Shaping a minibinder for a tryparedoxin-like protein

The site on this tryparedoxin-like protein from Haliotis posed two chemical demands. A patch of tryptophan, proline and leucine offered nonpolar surface to bury, while the neighboring hydroxyl and charged groups needed new partners wherever a binder displaced their water.

Target sequence: MNSVVELLGDSLVDGNGQKVDPVSLTKERTVVGLYFGAQWCPPCRQFTKQLLAFFNHMASSKQDVALQLVYLSSDEEKEDFDEYFSTMPWLAVDFEHREVEARVSKHFNIVGLPTLILIDGATGDIITERGTSLIREDPEGERFPWRNDSE

Starting minibinder, 72 residues: SLYKYYVRIGGNPESVEAFEEFYKEYNSKEAIEEVFWKAHELRELLRDGKASEEEVVRRFKEFLEELKKKYQ

The predicted pose of the binder on its target:
């Protein structure tokens, strides 16, 4: 069983609140980005702008590797989650699944926000835990998905 | 609370403990945001292997002392 599917379970939603099957993240040549953030976190707000620019750039210019992003919220209020997620064109762990968000955060030993973990969708292996730095350093994704930078 | 994720700089709770003491007297929105930005900067240095945990925690504590002077 792919560890991404096990971790996320039945928790994924799109921007319209529709459930998304996590098996869609396990296709070949798919990189899964787990974005841990919160709306009232100032560094997160800046990073989300950078991540959005990167996501749109990759969608328009690269066809070899798909990038799928999942937002995991540390917000305490659903209204903050809804407002912040509405600015993101990707997936999220639904706010009602707080146990899933907590389980995933513990699994990756998340120690601060923002954090971006990149995972190989097909294997479930971690590509890098340095996603926030790598987006800043390589905003056009010239070395994406940065497999050599995580060693 | 959630603020521990904003000021934690690794596995050691020392940065969170130092912030909690700081927060007792220095809790304006502006001061807190400066702390969160510094913690993020230091956490990235640690995550990138550019500084040790001891060094980044030391720099964080020094930053809190400088902020106390600014927000006296």
């Amino acid at each position: 069983m792919n560890s991404v599917v096990e971790l996320l379970g039945d928790s994924l939603v799109d921007g319209n609140g529709q459930k998304v099957d996590p098996v869609s993240l396990t296709k070949e040549r798919t990189v899964v980005g787990l974005y841990f953030g919160a709306q009232w976190c100032p560094p997160c707000r800046q990073f989300t702008k950078q991540l959005l620019a990167f996501f749109n750039h990759m969608a328009s210019s690269k066809q070899d590797v798909a990038l799928q992003l999942v937002y995991l919220s540390s917000d305490e209020e659903k209204e903050d989650f809804d407002e912040y997620f509405s600015t993101m064109p990707w997936l999220a762990v639904d706010f009602e699944h707080r146990e899933v968000e907590a389980r995933v955060s513990k699994h990756f030993n998340i120690v601060g926000l923002p954090t971006l973990i990149l995972i190989d969708g097909a294997t479930g292996d971690i590509i890098t835990e340095r996603g926030t730095s790598l987006i800043r350093e390589d905003p056009e994704g010239e070395r994406f998905p940065w497999r050599n930078d995580s060693e | 609370s959630l603020y521990k994720y904003y000021v934690r700089i690794g596995g050691n709770p020392e940065s969170v403990e130092a912030f909690e003491e700081f927060y007792k007297e220095y809790n304006s929105k502006e001061a807190i945001e400066e702390v969160f930005w510094k913690a993020h900067e230091l956490r990235e240095l640690l995550r990138d292997g550019k500084a040790s945990e001891e060094e980044v925690v030391r720099r964080f504590k020094e930053f809190l002392e400088e902020l106390k002077k600014k927000y006296q």

All structures and binding effects described here were computed rather than measured. The binder's first helix lay against target W40 and L113, and its third helix ran from target P42 and P43 to the polar stretch around target T132. Each mutant was made from and compared with the parent sequence, the best design up to that point.

The first mutant combined L to Q at position 2, Y to A at position 5, R to L at position 8 and R to K at position 47. Predicted affinity was lower. The original residues had rested on target W40, E76, L113, V111 and R130. The mutant could not be placed reliably, so which contacts suffered remained unknown.

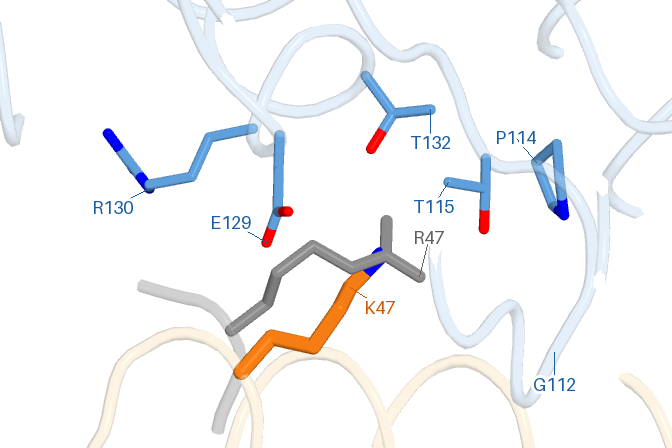
R to K at position 47, with the old side chain gray, the new one orange, and target residues including T115, R130 and T132 blue. Each close-up shows one of several predicted models, with close polar atoms joined by dashes; the discussion ignores those that don't recur across predictions.

Y to P at position 3 with Y to V at position 5 scored below the parent sequence. Binder Y5 had leaned on target L113 and shared a backbone hydrogen bond with it. No dependable pose emerged, though proline and branched valine may have unsettled the first helix.

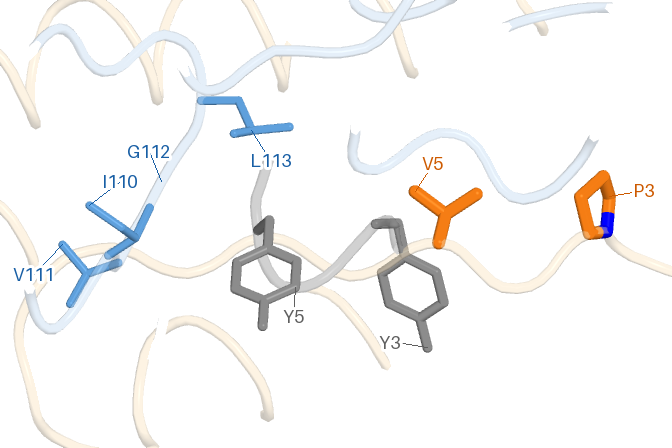
Y to V at position 5 and Y to P at position 3, overlaid on the earlier pose near target V111 and L113.

E to I at position 33 with E to Q at position 44 was disfavored by the calculation. Binder E33 had touched target P42, while binder E44 hydrogen-bonded to target T132 and paired with target R136. Neutral glutamine cannot form that salt bridge, a plausible cost, but the new pose was uncertain and neither mutation was tested alone.

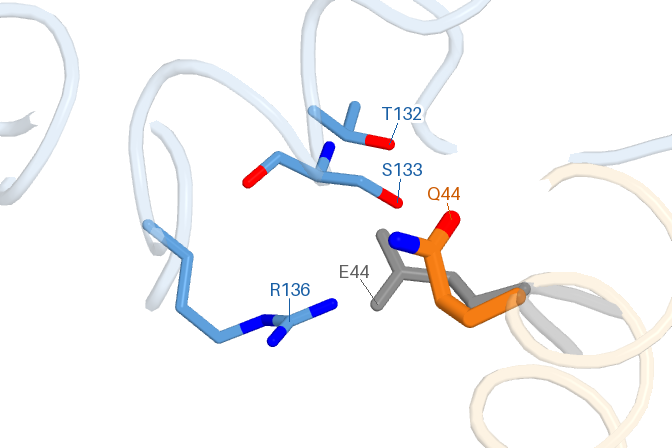
E to Q at position 44, overlaid on the earlier pose beside target T132, S133 and R136.

D to F at position 48 and K to E at position 50 brought a predicted loss. Binder D48 had formed a salt bridge with target R130 and a hydrogen bond with target S133, neither possible for phenylalanine. Binder E50 might also have repelled target E137, although the model was too uncertain to tell.

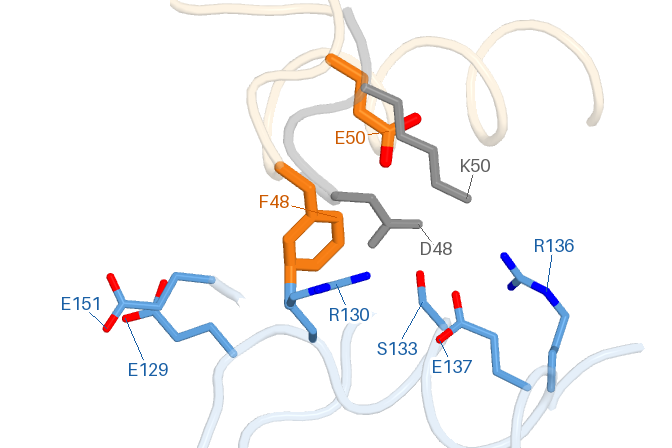
D to F at position 48 and K to E at position 50, with target R130, S133 and E137.

L to F at position 2 left predicted affinity about the same. Leucine had contacted target W40 and E76, and phenylalanine kept only the tryptophan. The ring apparently offered no net advantage.

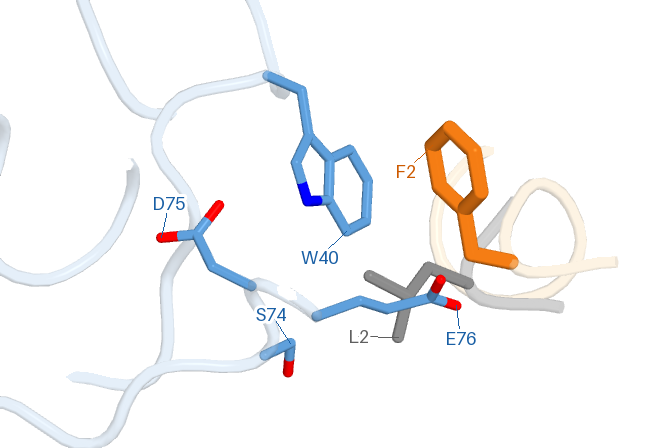
L to F at position 2, beside target W40 and E76.

R to N at position 8 scored level with the parent sequence and was not kept. Both side chains lay against target V111, suggesting that the positive charge mattered little. Binder Y3 also settled against target W40, without evident benefit.

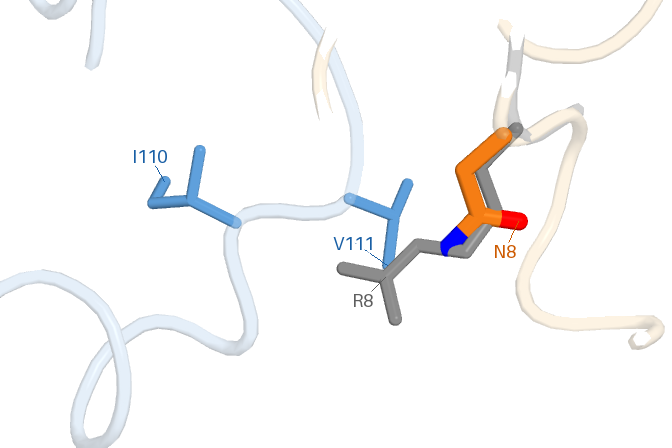
R to N at position 8, near target I110 and V111.

Y to K at position 3 gave a large predicted gain and became the parent sequence. Tyrosine had only grazed target W40, and lysine made no lasting contact, so the effect was probably indirect. Binder F36 now reached target W40, and binder Y6 met target G112 and hydrogen-bonded to target S74, while binder Y5 lost its backbone bond to target L113.

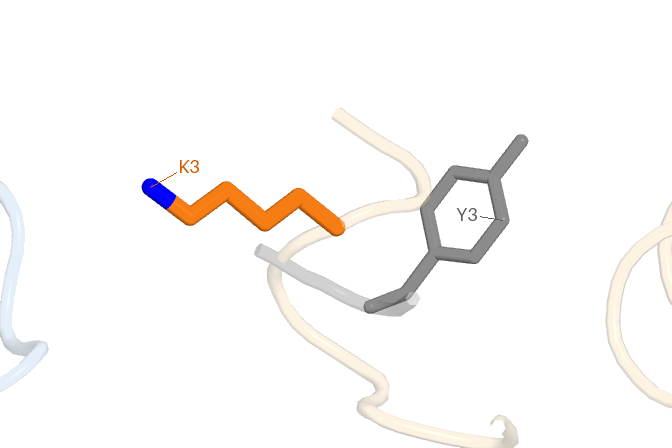
Y to K at position 3, with the old binder overlaid on the new pose and no target residue close enough to draw.

K to M at position 4, Y to H at position 6, F to W at position 36 and R to N at position 47 together scored far below the parent sequence. Binder H6 lacked the hydrogen bond to target S74, and the short binder N47 lost arginine's bonds to target T115 and T132. These losses may have outweighed the contact that binder W36 added with target P42.

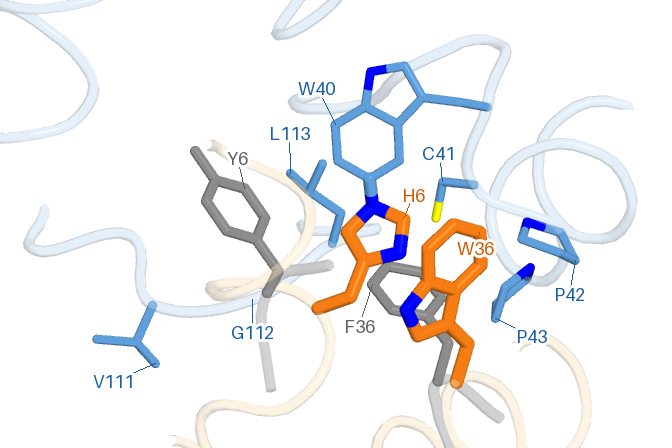
Y to H at position 6 and F to W at position 36, with target W40, P42 and L113.

With K to R at position 4 alone, predicted affinity was lower. Neither residue held steadily to the target, but binder Y6 lost its contacts with target S74 and G112. The contacts did not reveal why so mild a substitution disturbed them.

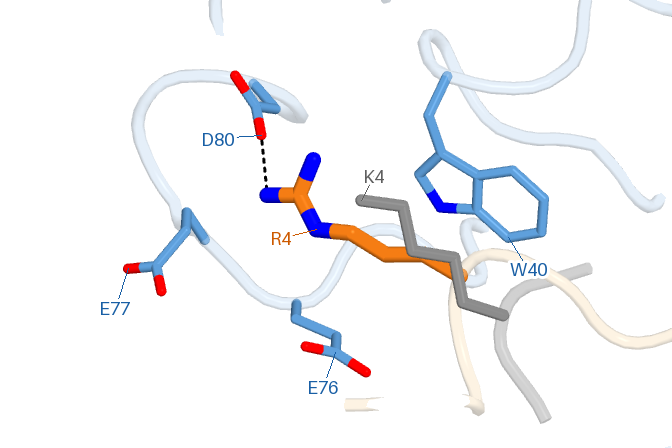
K to R at position 4, with target W40, E76, E77 and D80.

Another mutant carried S to P at position 1, H to Y at position 40, R to Q at position 43 and D to T at position 48. The calculation strongly disfavored it. Binder H40 had covered target P43 and P114, binder R43 had met target G112, and binder D48 had paired with target R130. Losing that salt bridge may have contributed, but no trustworthy pose was obtained.

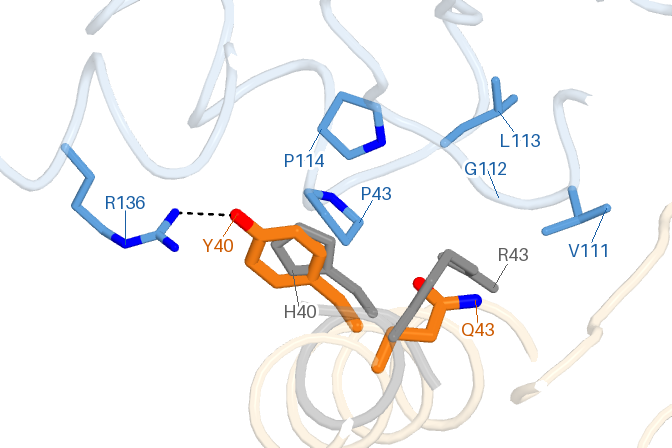
H to Y at position 40 and R to Q at position 43, near target P43, G112 and P114.

Y to K at position 6, R to L at position 8, I to G at position 9 and H to F at position 40 made predicted affinity much higher, and all four entered the parent sequence. Positions 6, 8 and 9 made no stable target contact afterward, while binder V7 reached target L113. Binder F40 retained target P43 and P114 and added target T132. Binder R47 left target R130 and gained a hydrogen bond to the backbone of target P114. A nonpolar ring plausibly suited the prolines better than histidine, though no single mutation could be credited.

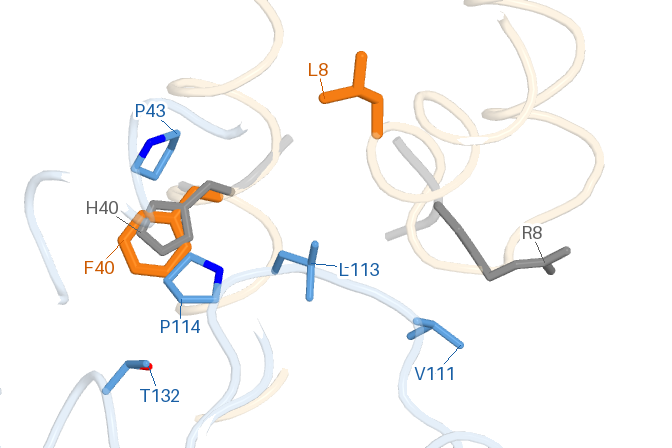
H to F at position 40 and R to L at position 8, with target P43, V111, P114 and T132.

V to E at position 7 caused a large predicted loss. Valine had nestled against target W40, G112 and L113. Glutamate kept the tryptophan contact and made a backbone hydrogen bond with target L113, but binder F36 slipped off target C41 and P43. New contacts, including a salt bridge from binder K3 to target E76, did not compensate, perhaps because burying a charge in this nonpolar patch was costly.

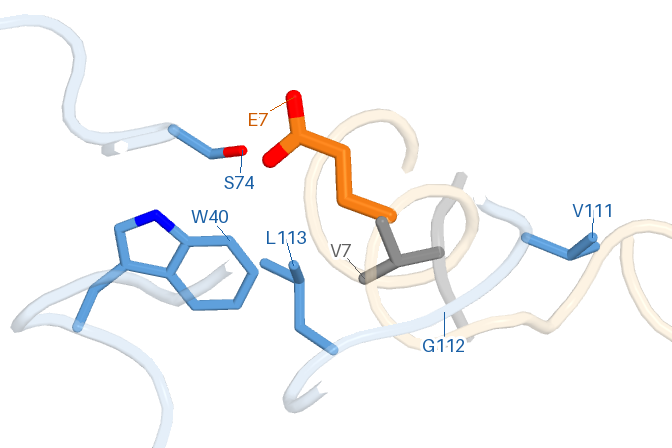
V to E at position 7, among target W40, G112 and L113.

R to I at position 43 with R to Q at position 47 scored below the parent sequence. Isoleucine sat more closely against target V111 and G112 than arginine had. Glutamine, however, kept only the hydrogen bond to target T115, and losing those to target P114 and T132 was a likely cost.

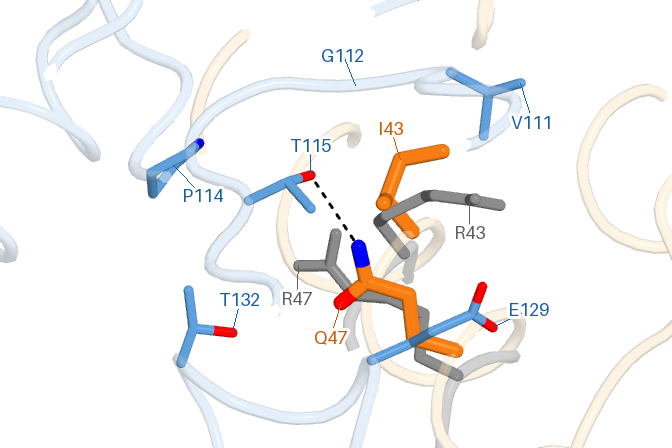
R to Q at position 47 and R to I at position 43, with target V111, G112, P114, T115 and T132.

R to Y at position 47, on its own, made predicted affinity much lower. Arginine had hydrogen-bonded to target T115, T132 and the P114 backbone, whereas tyrosine found no steady partner. This cluster appeared to need a long, flexible side chain ending in several hydrogen-bond donors.

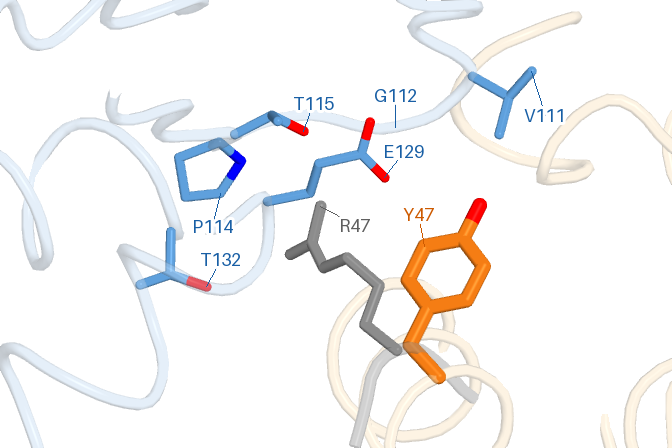
R to Y at position 47, beside target P114, T115 and T132.

F to W at position 36 with W to F at position 37 produced no appreciable predicted change, and the parent sequence stood. Position 36 still covered target W40 through P43, and position 37 still met target P42, P43 and Q46. Either arrangement of rings seemed adequate, although opposing effects could have canceled.

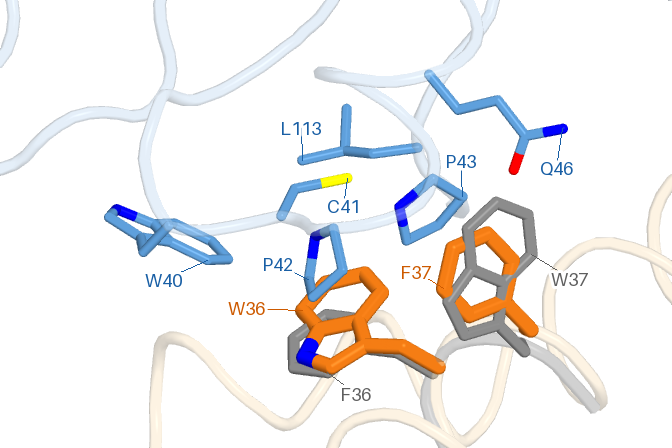
F to W at position 36 and W to F at position 37, with target W40, P42, P43 and Q46.

K to R at position 4, F to L at position 36, W to F at position 37 and R to H at position 47 were, as a set, heavily disfavored by the calculation. Binder L36 lost target C41, binder F37 lost target Q46, and binder H47 made none of arginine's hydrogen bonds, probably a major cost. New salt bridges from binder R4 to target E76 and binder D48 to target R136 were not enough.

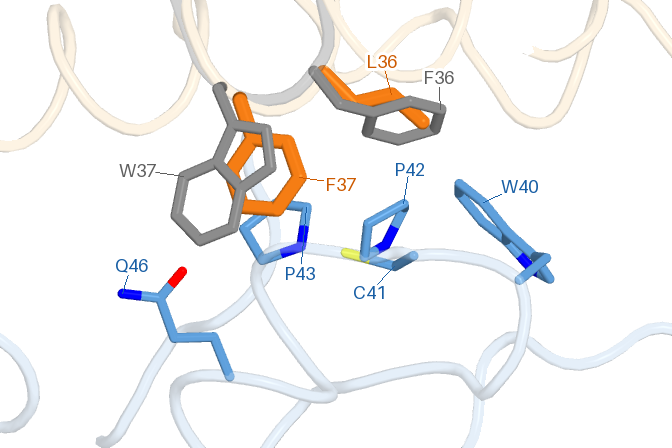
F to L at position 36 and W to F at position 37, near target W40, C41, P42 and Q46.

K to R at position 4 and W to F at position 37, without the other two mutations, scored above the parent sequence and were carried forward. Position 4 still touched target W40, and position 37 still touched target P42, P43 and Q46, so the contacts left the gain unexplained. Arginine at position 4 had been disfavored in an earlier parent sequence, so its effect may have depended on its neighbors.

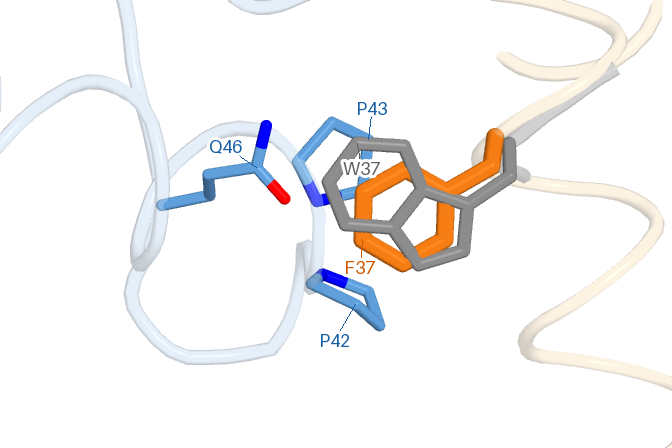
W to F at position 37, against target P42, P43 and Q46.

S to Y at position 1, R to I at position 4, F to L at position 36 and D to E at position 48 led to a large predicted loss. Position 1 lost its hydrogen bond to target E76, positions 4 and 36 left target W40, and binder V7 withdrew from target G112 and L113. The salt bridge at position 48 moved from target R130 to R136. Although binder K3 and K6 reached target W40, the nonpolar fit seemed poorer.

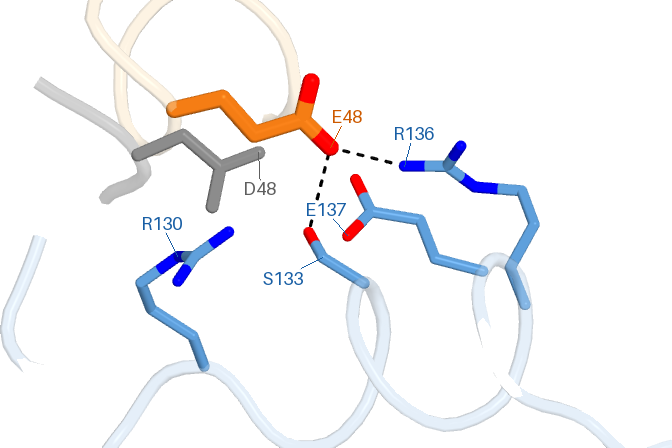
D to E at position 48, with target R130, S133, R136 and E137.

The best design was therefore the parent sequence carrying K3, R4, K6, L8, G9, F37 and F40. Its interface was modelled with confidence, and its predicted affinity was far higher than at the start.

Final sequence: SLKRYKVLGGGNPESVEAFEEFYKEYNSKEAIEEVFFKAFELRELLRDGKASEEEVVRRFKEFLEELKKKYQ

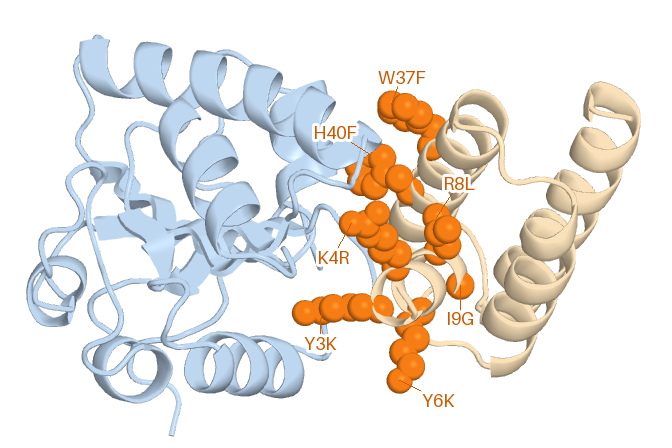
The final complex, with the target pale blue, the binder pale orange and side chains that differ from the start as orange spheres.

Over the target's nonpolar patch, the predictions favored a compact hydrophobic residue, binder V7, against target W40, G112 and L113, and aromatic rings at binder positions 36, 37 and 40 across target W40, P42, P43 and P114. On the polar side, they favored arginine at binder position 47 for target T115, T132 and the P114 backbone, as every mutant replacing it scored lower. They also favored keeping the acids, binder E44 and D48, opposite target R136 and R130, though that evidence came only from combined mutations. The changes to avoid, by these calculations, were an acid at position 7, loss of the hydrogen bonds at position 47 and, less certainly, leucine at position 36. Extra salt bridges at the edge did not rescue mutants that gave up these central contacts.